A single tryptophan, set in a loop beyond a helix and near a stretch rich in cysteine and serine, distinguished the site examined here on a Danio protein, DnaJ (Hsp40) homolog, subfamily C, member 24. All structures and binding effects described below were computed rather than measured.

Target sequence, possibly one domain of the protein: MADYNAPQKDWYLILGACPTDDLQVLKQKYQKLVLMFHPDKQRPDVSEEEAEQHLQRFIDIDQAWKILSNEESRNEYNLQLRACELKQSWPVDAHITLDDMNWDYETECYSYTCRCGGEFILEKDETQEVETVVCCDSCSLSIEVKKGT

Starting minibinder, 92 residues: SEEEERVERMIESRMEAARERVREEYEDELVDMMFYFFMRLILKVARRKMEEIRRKYKGKERKKAIRELHKELGPMIQDIYIMIELAMERLQ

Here is the predicted structure of the unmutated complex.
Amino acid sequence: MADYNAPQKDWYLILGACPTDDLQVLKQKYQKLVLMFHPDKQRPDVSEEEAEQHLQRFIDIDQAWKILSNEESRNEYNLQLRACELKQSWPVDAHITLDDMNWDYETECYSYTCRCGGEFILEKDETQEVETVVCCDSCSLSIEVKKGT
Amino acid sequence: SEEEERVERMIESRMEAARERVREEYEDELVDMMFYFFMRLILKVARRKMEEIRRKYKGKERKKAIRELHKELGPMIQDIYIMIELAMERLQ
């Protein structure tokens, strides 16, 4: 599920809050930020770009509050965060580079032998990423392949 | 077939690794029951897809289709792990 990736924005960070903060603490942090970044507090002598950034900050603060102040949406967001955390914590068994792999000209794939007797296969079109996780075709092992720079 | 056995070994190995990872944190037979259920389900899906691949493709095209199936199965197993881990966290 590609949508189990990290949420678009870190709403707790935007409020300067922690996931463990109760609603009253979140409200206090939200109210402080609203007072600081409300459009009425914008200095008249800032550039158009600075004004846009100030407004975007306020919009983000208000959106963070919308998500985190409702029990249902907060629970959903927290599940998304935890799922992303679990996905990222899945261990890899080795870290290698493309130079460590064998290139097969006929199939246009890189291969690396697994200790189980299977193979890790990385297709040419998969090498666009800086880092890629490749799973063994026969067992539970995985490797991280760096393109290098 | 050897190809089918390889895919099934991969599924069984990955599901067992995931089960062991969850069992390191939770001493609860519910973990084993959930992995048993999902193991049977994912194996059933994989077998049907392998049969379709064998009917549709030969040689080089079959090998490529099997690699694509492998790429689909990995994320499915990861999702099963995440779901079971989240469930155990909430039950505690």

The binder met the target through its helices 1 and 3. A script chose the replacements, and each mutant was made from and compared with the current lead, initially the starting design.

## Tyr81Phe + Ile82Gln

Tyr81Phe + Ile82Gln was predicted to be highly detrimental to binding. On binder helix 3, Tyr81 had rested against target Trp90, and Ile82 against target Ala83, Leu86 and Lys87. The mutant could not be placed reliably. A polar amide may have suited that largely nonpolar patch poorly, although the lost tyrosine hydroxyl could also have mattered.

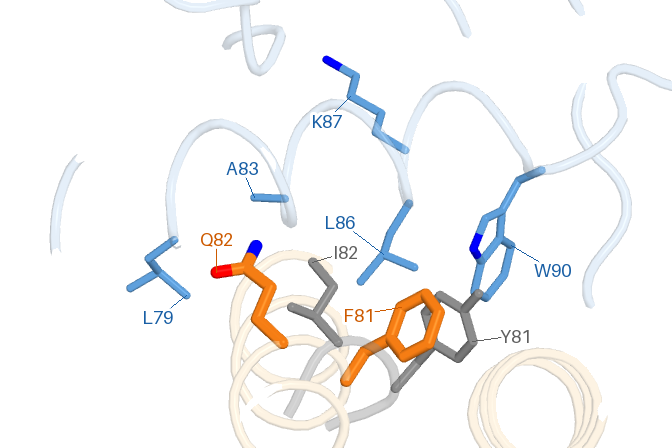
Tyr81Phe + Ile82Gln near target Ala83, Leu86, Lys87 and Trp90, with old side chains gray, new ones orange and target residues blue. The close-ups each come from a single predicted structure, whose polar contacts are dashed; a bond that most other predictions lack is treated as absent in the text.

## His70Asn + Arg90Gln

In the His70Asn + Arg90Gln mutant, the modelled hold on the target was weaker. Binder His70 had touched target Cys135 and Asp137 and hydrogen-bonded to the Cys136 backbone, whereas the smaller asparagine made no lasting contact. Binder Arg6 also left that loop. Binder position 90 only grazed target Leu79 with either side chain.

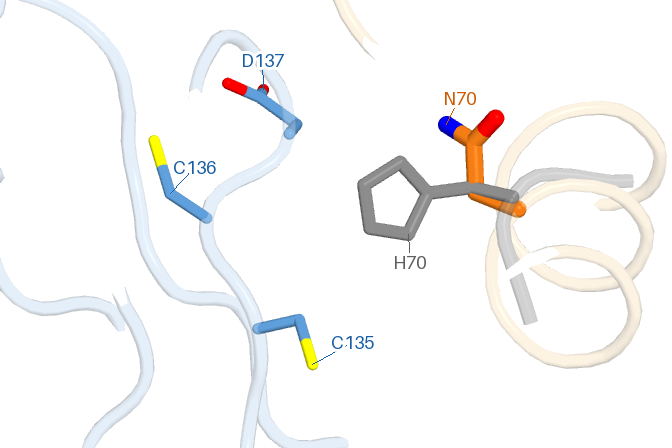
His70Asn beside target Cys135, Cys136 and Asp137.

## Glu85Met + Arg90Gln

With Glu85Met + Arg90Gln, the binder was expected to grip more tightly, and this mutant became the current lead. Binder position 85 lay against target Leu86 before and after, while position 90 remained marginal. Methionine plausibly made a better neighbour for leucine than a carboxylate had, though its effect was not isolated.

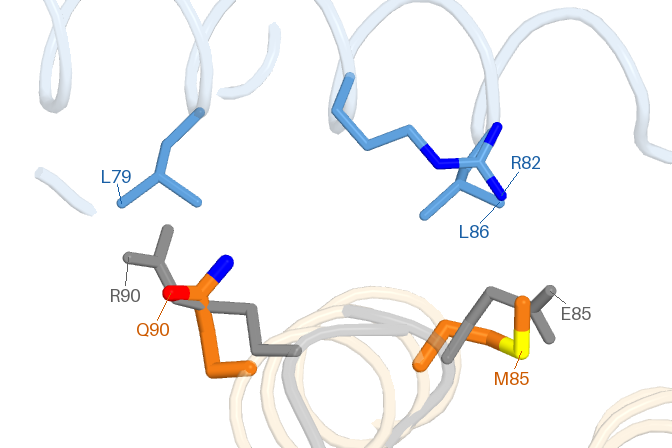
Glu85Met + Arg90Gln near target Leu79, Arg82 and Leu86.

## Gly74Pro

For predicted binding, Gly74Pro was beneficial, and it was carried forward. Glycine had made no stable contact from helix 3, but the proline ring reached target Cys135. Binder His70 gave up its contacts with Cys135 and Cys136, while binder Arg14 and Lys71 gained hydrogen bonds to target Ser142 and the Ile121 backbone, respectively. Proline often strains helices, yet here it may have filled a gap and reseated its neighbours.

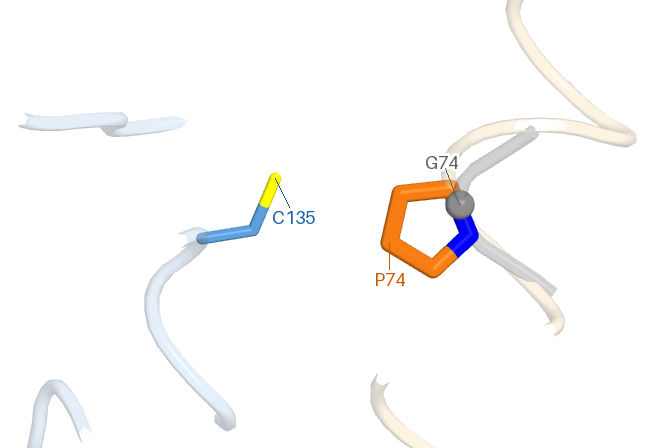
Gly74Pro beside target Cys135.

## Arg6Ile + Arg9Glu

The computed hold of Arg6Ile + Arg9Glu was much weaker. On binder helix 1, Arg6 had lain across target Asp137 and Ser138, forming a salt bridge with the aspartate, while Arg9 had brushed Ser138. No dependable complex emerged, perhaps because two positive charges were removed, and a negative one added, near an acidic residue.

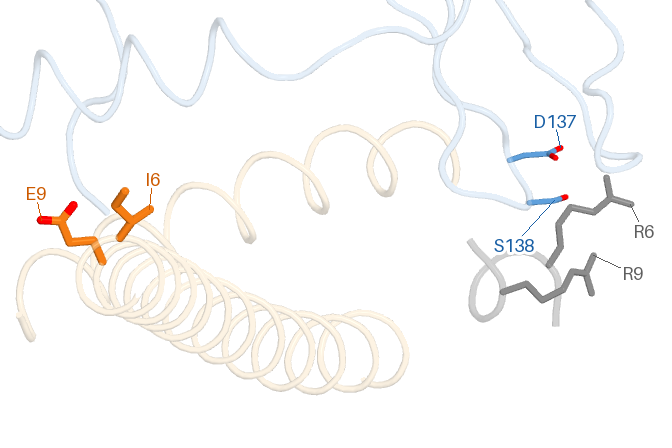
Arg6Ile + Arg9Glu, laid onto the earlier design's pose, beside target Asp137 and Ser138.

## Lys71Leu + Tyr81Phe

Lys71Leu + Tyr81Phe was expected to grip far more loosely than the current lead. Binder Lys71 had formed a salt bridge with target Glu126 and a hydrogen bond to the Ile121 backbone, neither of which a leucine side chain could supply. The mutant's position was uncertain, and the accompanying change beside target Trp90 may have contributed.

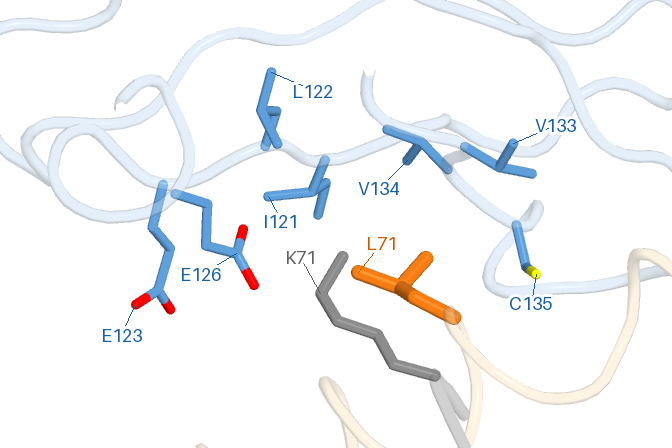
Lys71Leu near target Ile121, Glu123 and Glu126.

## Arg14Lys + Arg67Val

As far as predicted binding went, Arg14Lys + Arg67Val was severely detrimental. Binder Arg14 had hydrogen-bonded to target Ser142 and the Leu141 backbone. Binder Arg67 had touched target Cys109 and Ile121 and paired with Glu123. Valine lacked that charge and lysine offered a more limited bonding geometry, so either might explain why no convincing arrangement was found.

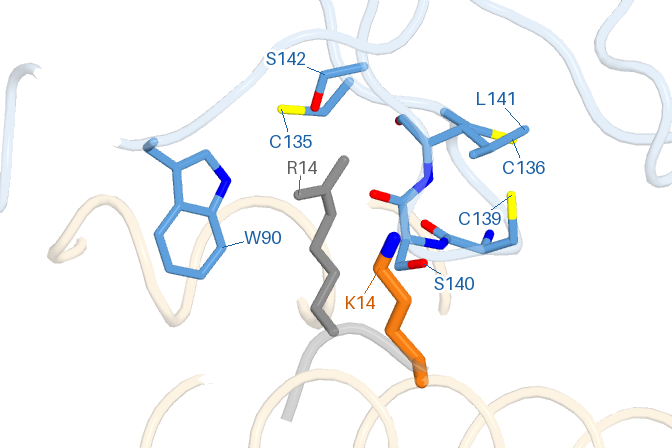
Arg14Lys, laid onto the earlier design's pose, near target Cys135, Ser140, Leu141 and Ser142.

## His70Asn + Gln90Arg

In the His70Asn + Gln90Arg mutant, the modelled hold was essentially unchanged, and the current lead was kept. Binder Asn70 still touched target Asp137, though without histidine's hydrogen bond to its backbone, and binder Arg90 made no lasting contact. Histidine may have mattered less once Pro74 covered target Cys135.

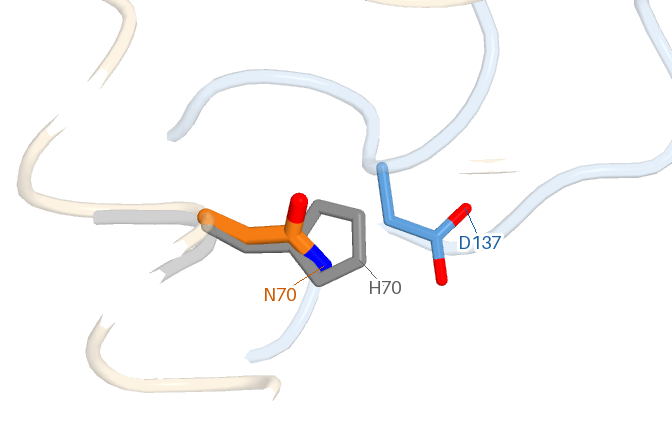
His70Asn beside target Asp137.

## Met10Phe

Once Met10Phe was made, the predicted grip loosened. Binder Met10 had lain against target Asp137 and Ser138, but phenylalanine reached only Asp137, and nearby binder Arg6 lost contact with both. The rigid ring probably fitted this loop less well than a flexible chain.

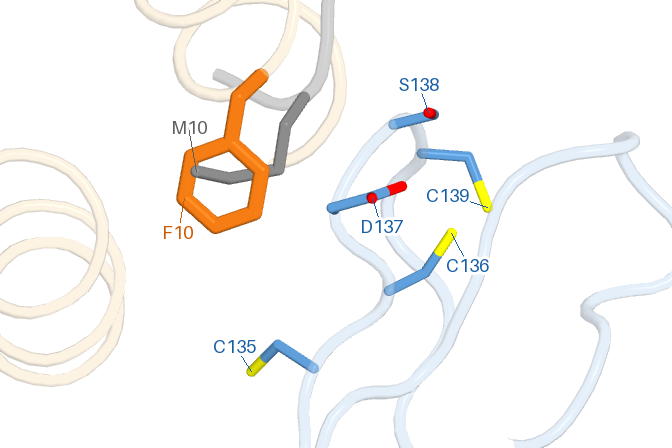
Met10Phe beside target Asp137 and Ser138.

## Arg6Glu + Glu89Val

Arg6Glu + Glu89Val was computed to be strongly detrimental. Salt bridges disappeared at both ends of the interface, between binder Arg6 and target Asp137 and between binder Glu89 and target Arg82. Both new side chains scarcely reached the target. A new pairing of binder Glu25 with Arg82 apparently did not compensate.

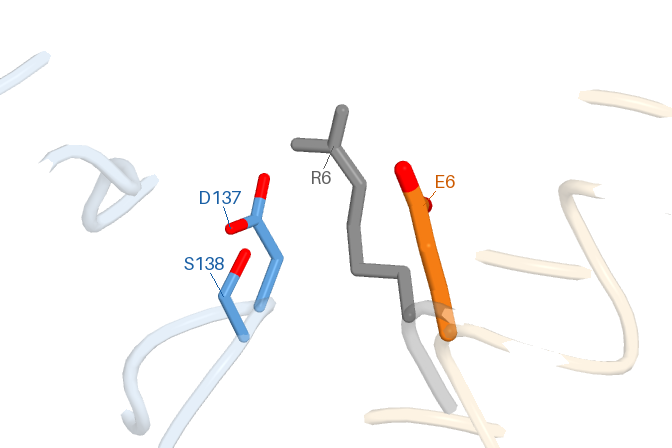
Arg6Glu beside target Asp137 and Ser138.

## Met10Gln

In the Met10Gln mutant, the predicted hold was far weaker. No reliable binding geometry replaced the one in which methionine met target Asp137 and Ser138. Since glutamine is similar in length and flexibility, methionine's nonpolar character was probably important, even against a polar loop.

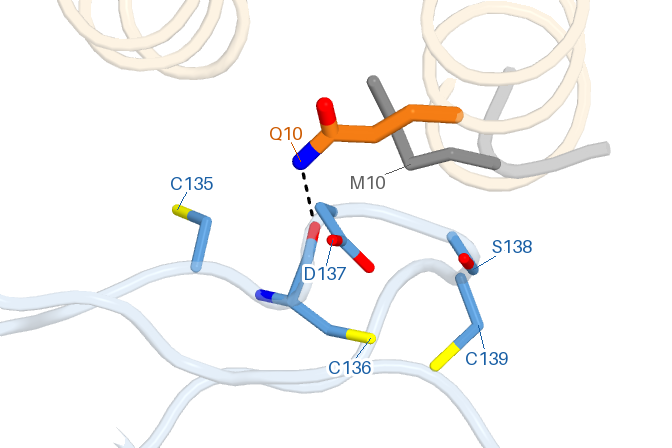
Met10Gln near the target segment from Cys135 to Cys139.

## Glu3Asp + Gln78Met

With Glu3Asp + Gln78Met, the binder was expected to grip more tightly, and both replacements entered the current lead. Binder Met78 gave up glutamine's hydrogen bond to the target Lys87 backbone but still lay against that residue and now reached Trp90. Binder position 3 had no stable contact either way, so packing against the indole was the likelier cause.

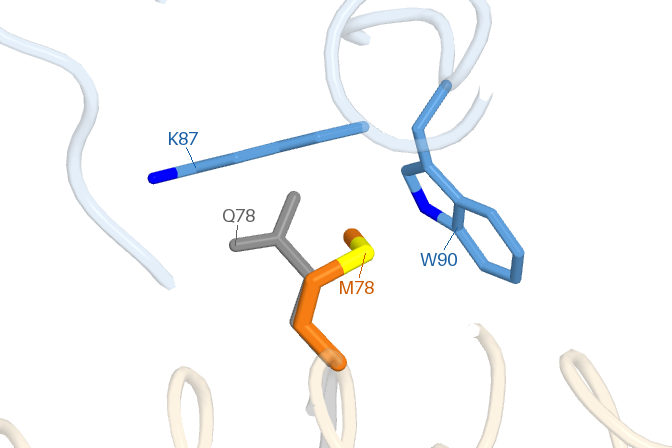
Gln78Met beside target Lys87 and Trp90.

## Arg14Lys + Met78Gln

For modelled binding, Arg14Lys + Met78Gln was highly detrimental. Binder Lys14 bonded to the target Cys139 backbone in place of arginine's hydrogen bonds to Ser140, Leu141 and Ser142. Binder Gln78 kept target Lys87 but lost Trp90. The two effects could not be separated.

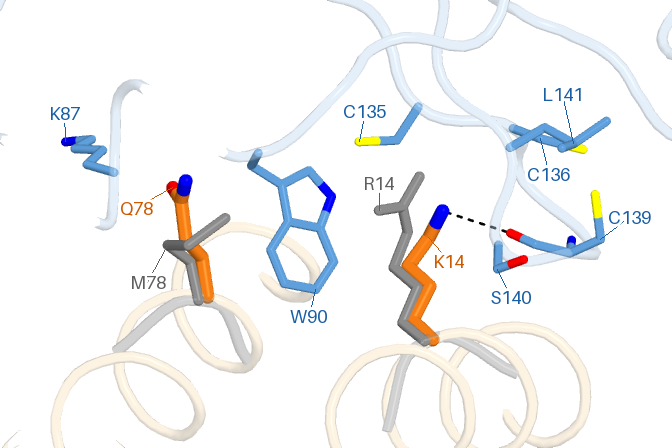
Arg14Lys + Met78Gln near target Lys87, Trp90, Cys139, Ser140 and Leu141.

## Met78Pro + Tyr81Phe

The computed hold of Met78Pro + Tyr81Phe was weaker. Binder Pro78 touched target Trp90 but not Lys87, and may have distorted helix 3, where His70 and Lys71 also lost contacts. Binder Phe81 retained Trp90 and added target Leu86, so losing the hydroxyl did not always prevent a modelled complex.

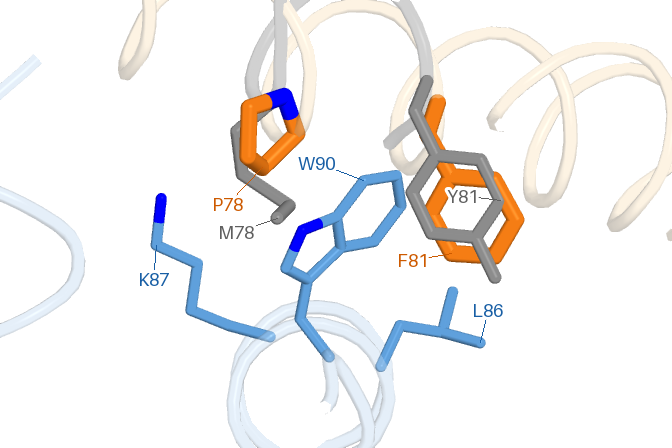
Met78Pro + Tyr81Phe near target Leu86, Lys87 and Trp90.

## Met10Lys + Met83Tyr

Met10Lys + Met83Tyr was expected to grip much more loosely than the current lead. Binder Lys10 touched target Asp137 without forming a salt bridge and lost Ser138, while binder Arg6 lost both. Binder Tyr83 gained a contact with target Met1. The result again suggested a preference for methionine at position 10, although the tyrosine may have shared responsibility.

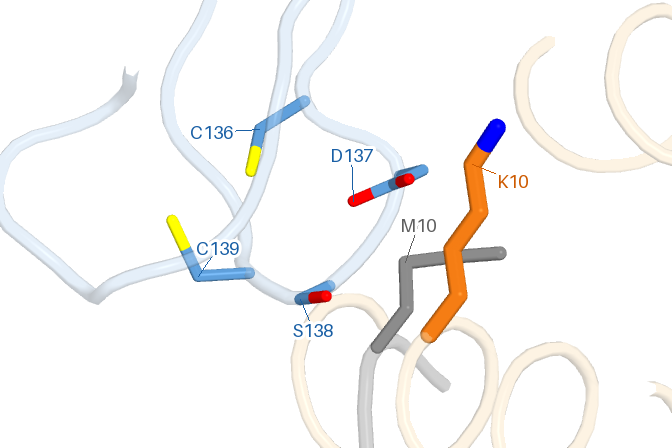
Met10Lys beside target Asp137 and Ser138.

## Arg14Gln + Glu68Gln

As far as predicted binding went, Arg14Gln + Glu68Gln was about neutral, and it was not adopted. Binder Gln14 exchanged arginine's hydrogen bonds for one to the target Cys139 backbone, while binder Gln68 removed a negative charge near target Glu123. Relief of repulsion may have offset a loss at position 14. Lysine had made the same backbone bond, however, so these contacts did not explain the differing outcomes.

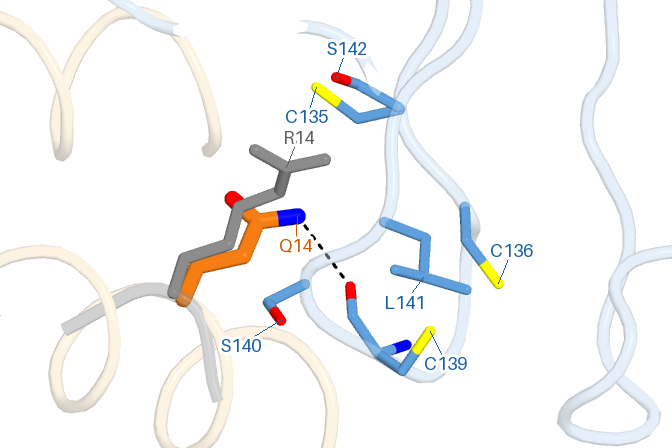
Arg14Gln near target Cys139, Ser140, Leu141 and Ser142.

## The resulting design

The best design carried Glu3Asp + Gly74Pro + Gln78Met + Glu85Met + Arg90Gln. Its interface was modelled with confidence, and it was predicted to bind far better than the starting design.

Final sequence: SEDEERVERMIESRMEAARERVREEYEDELVDMMFYFFMRLILKVARRKMEEIRRKYKGKERKKAIRELHKELPPMIMDIYIMIMLAMEQLQ

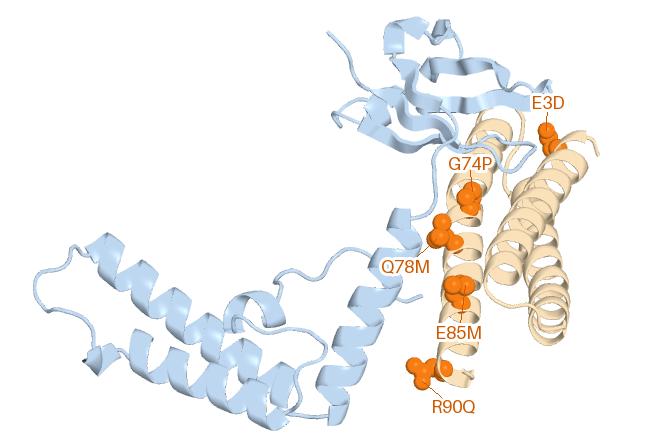
The whole final complex, with the target pale blue, the binder pale orange and side chains that differ from the start as orange spheres.

## What the predictions favored

Around target Leu86, Lys87 and Trp90, the predictions favored nonpolar packing from binder Met78, Ile82 and Met85, together with Tyr81. At the target's cysteine-rich loop, they favored a flexible, nonpolar methionine at binder position 10 and a compact proline at 74. Arg14 supplied hydrogen bonds there, though glutamine was tolerated alongside Glu68Gln. Complementary charges bordered these patches: binder Arg6 near target Asp137, Arg67 at Glu123, Lys71 at Glu126 and Glu89 at Arg82.

The predictions disfavored aromatic or polar replacements at binder position 10. They also disfavored mutants that removed those complementary charges or carried Lys14, Pro78, Phe81 or Gln82, although each of these changes was tested only in combination.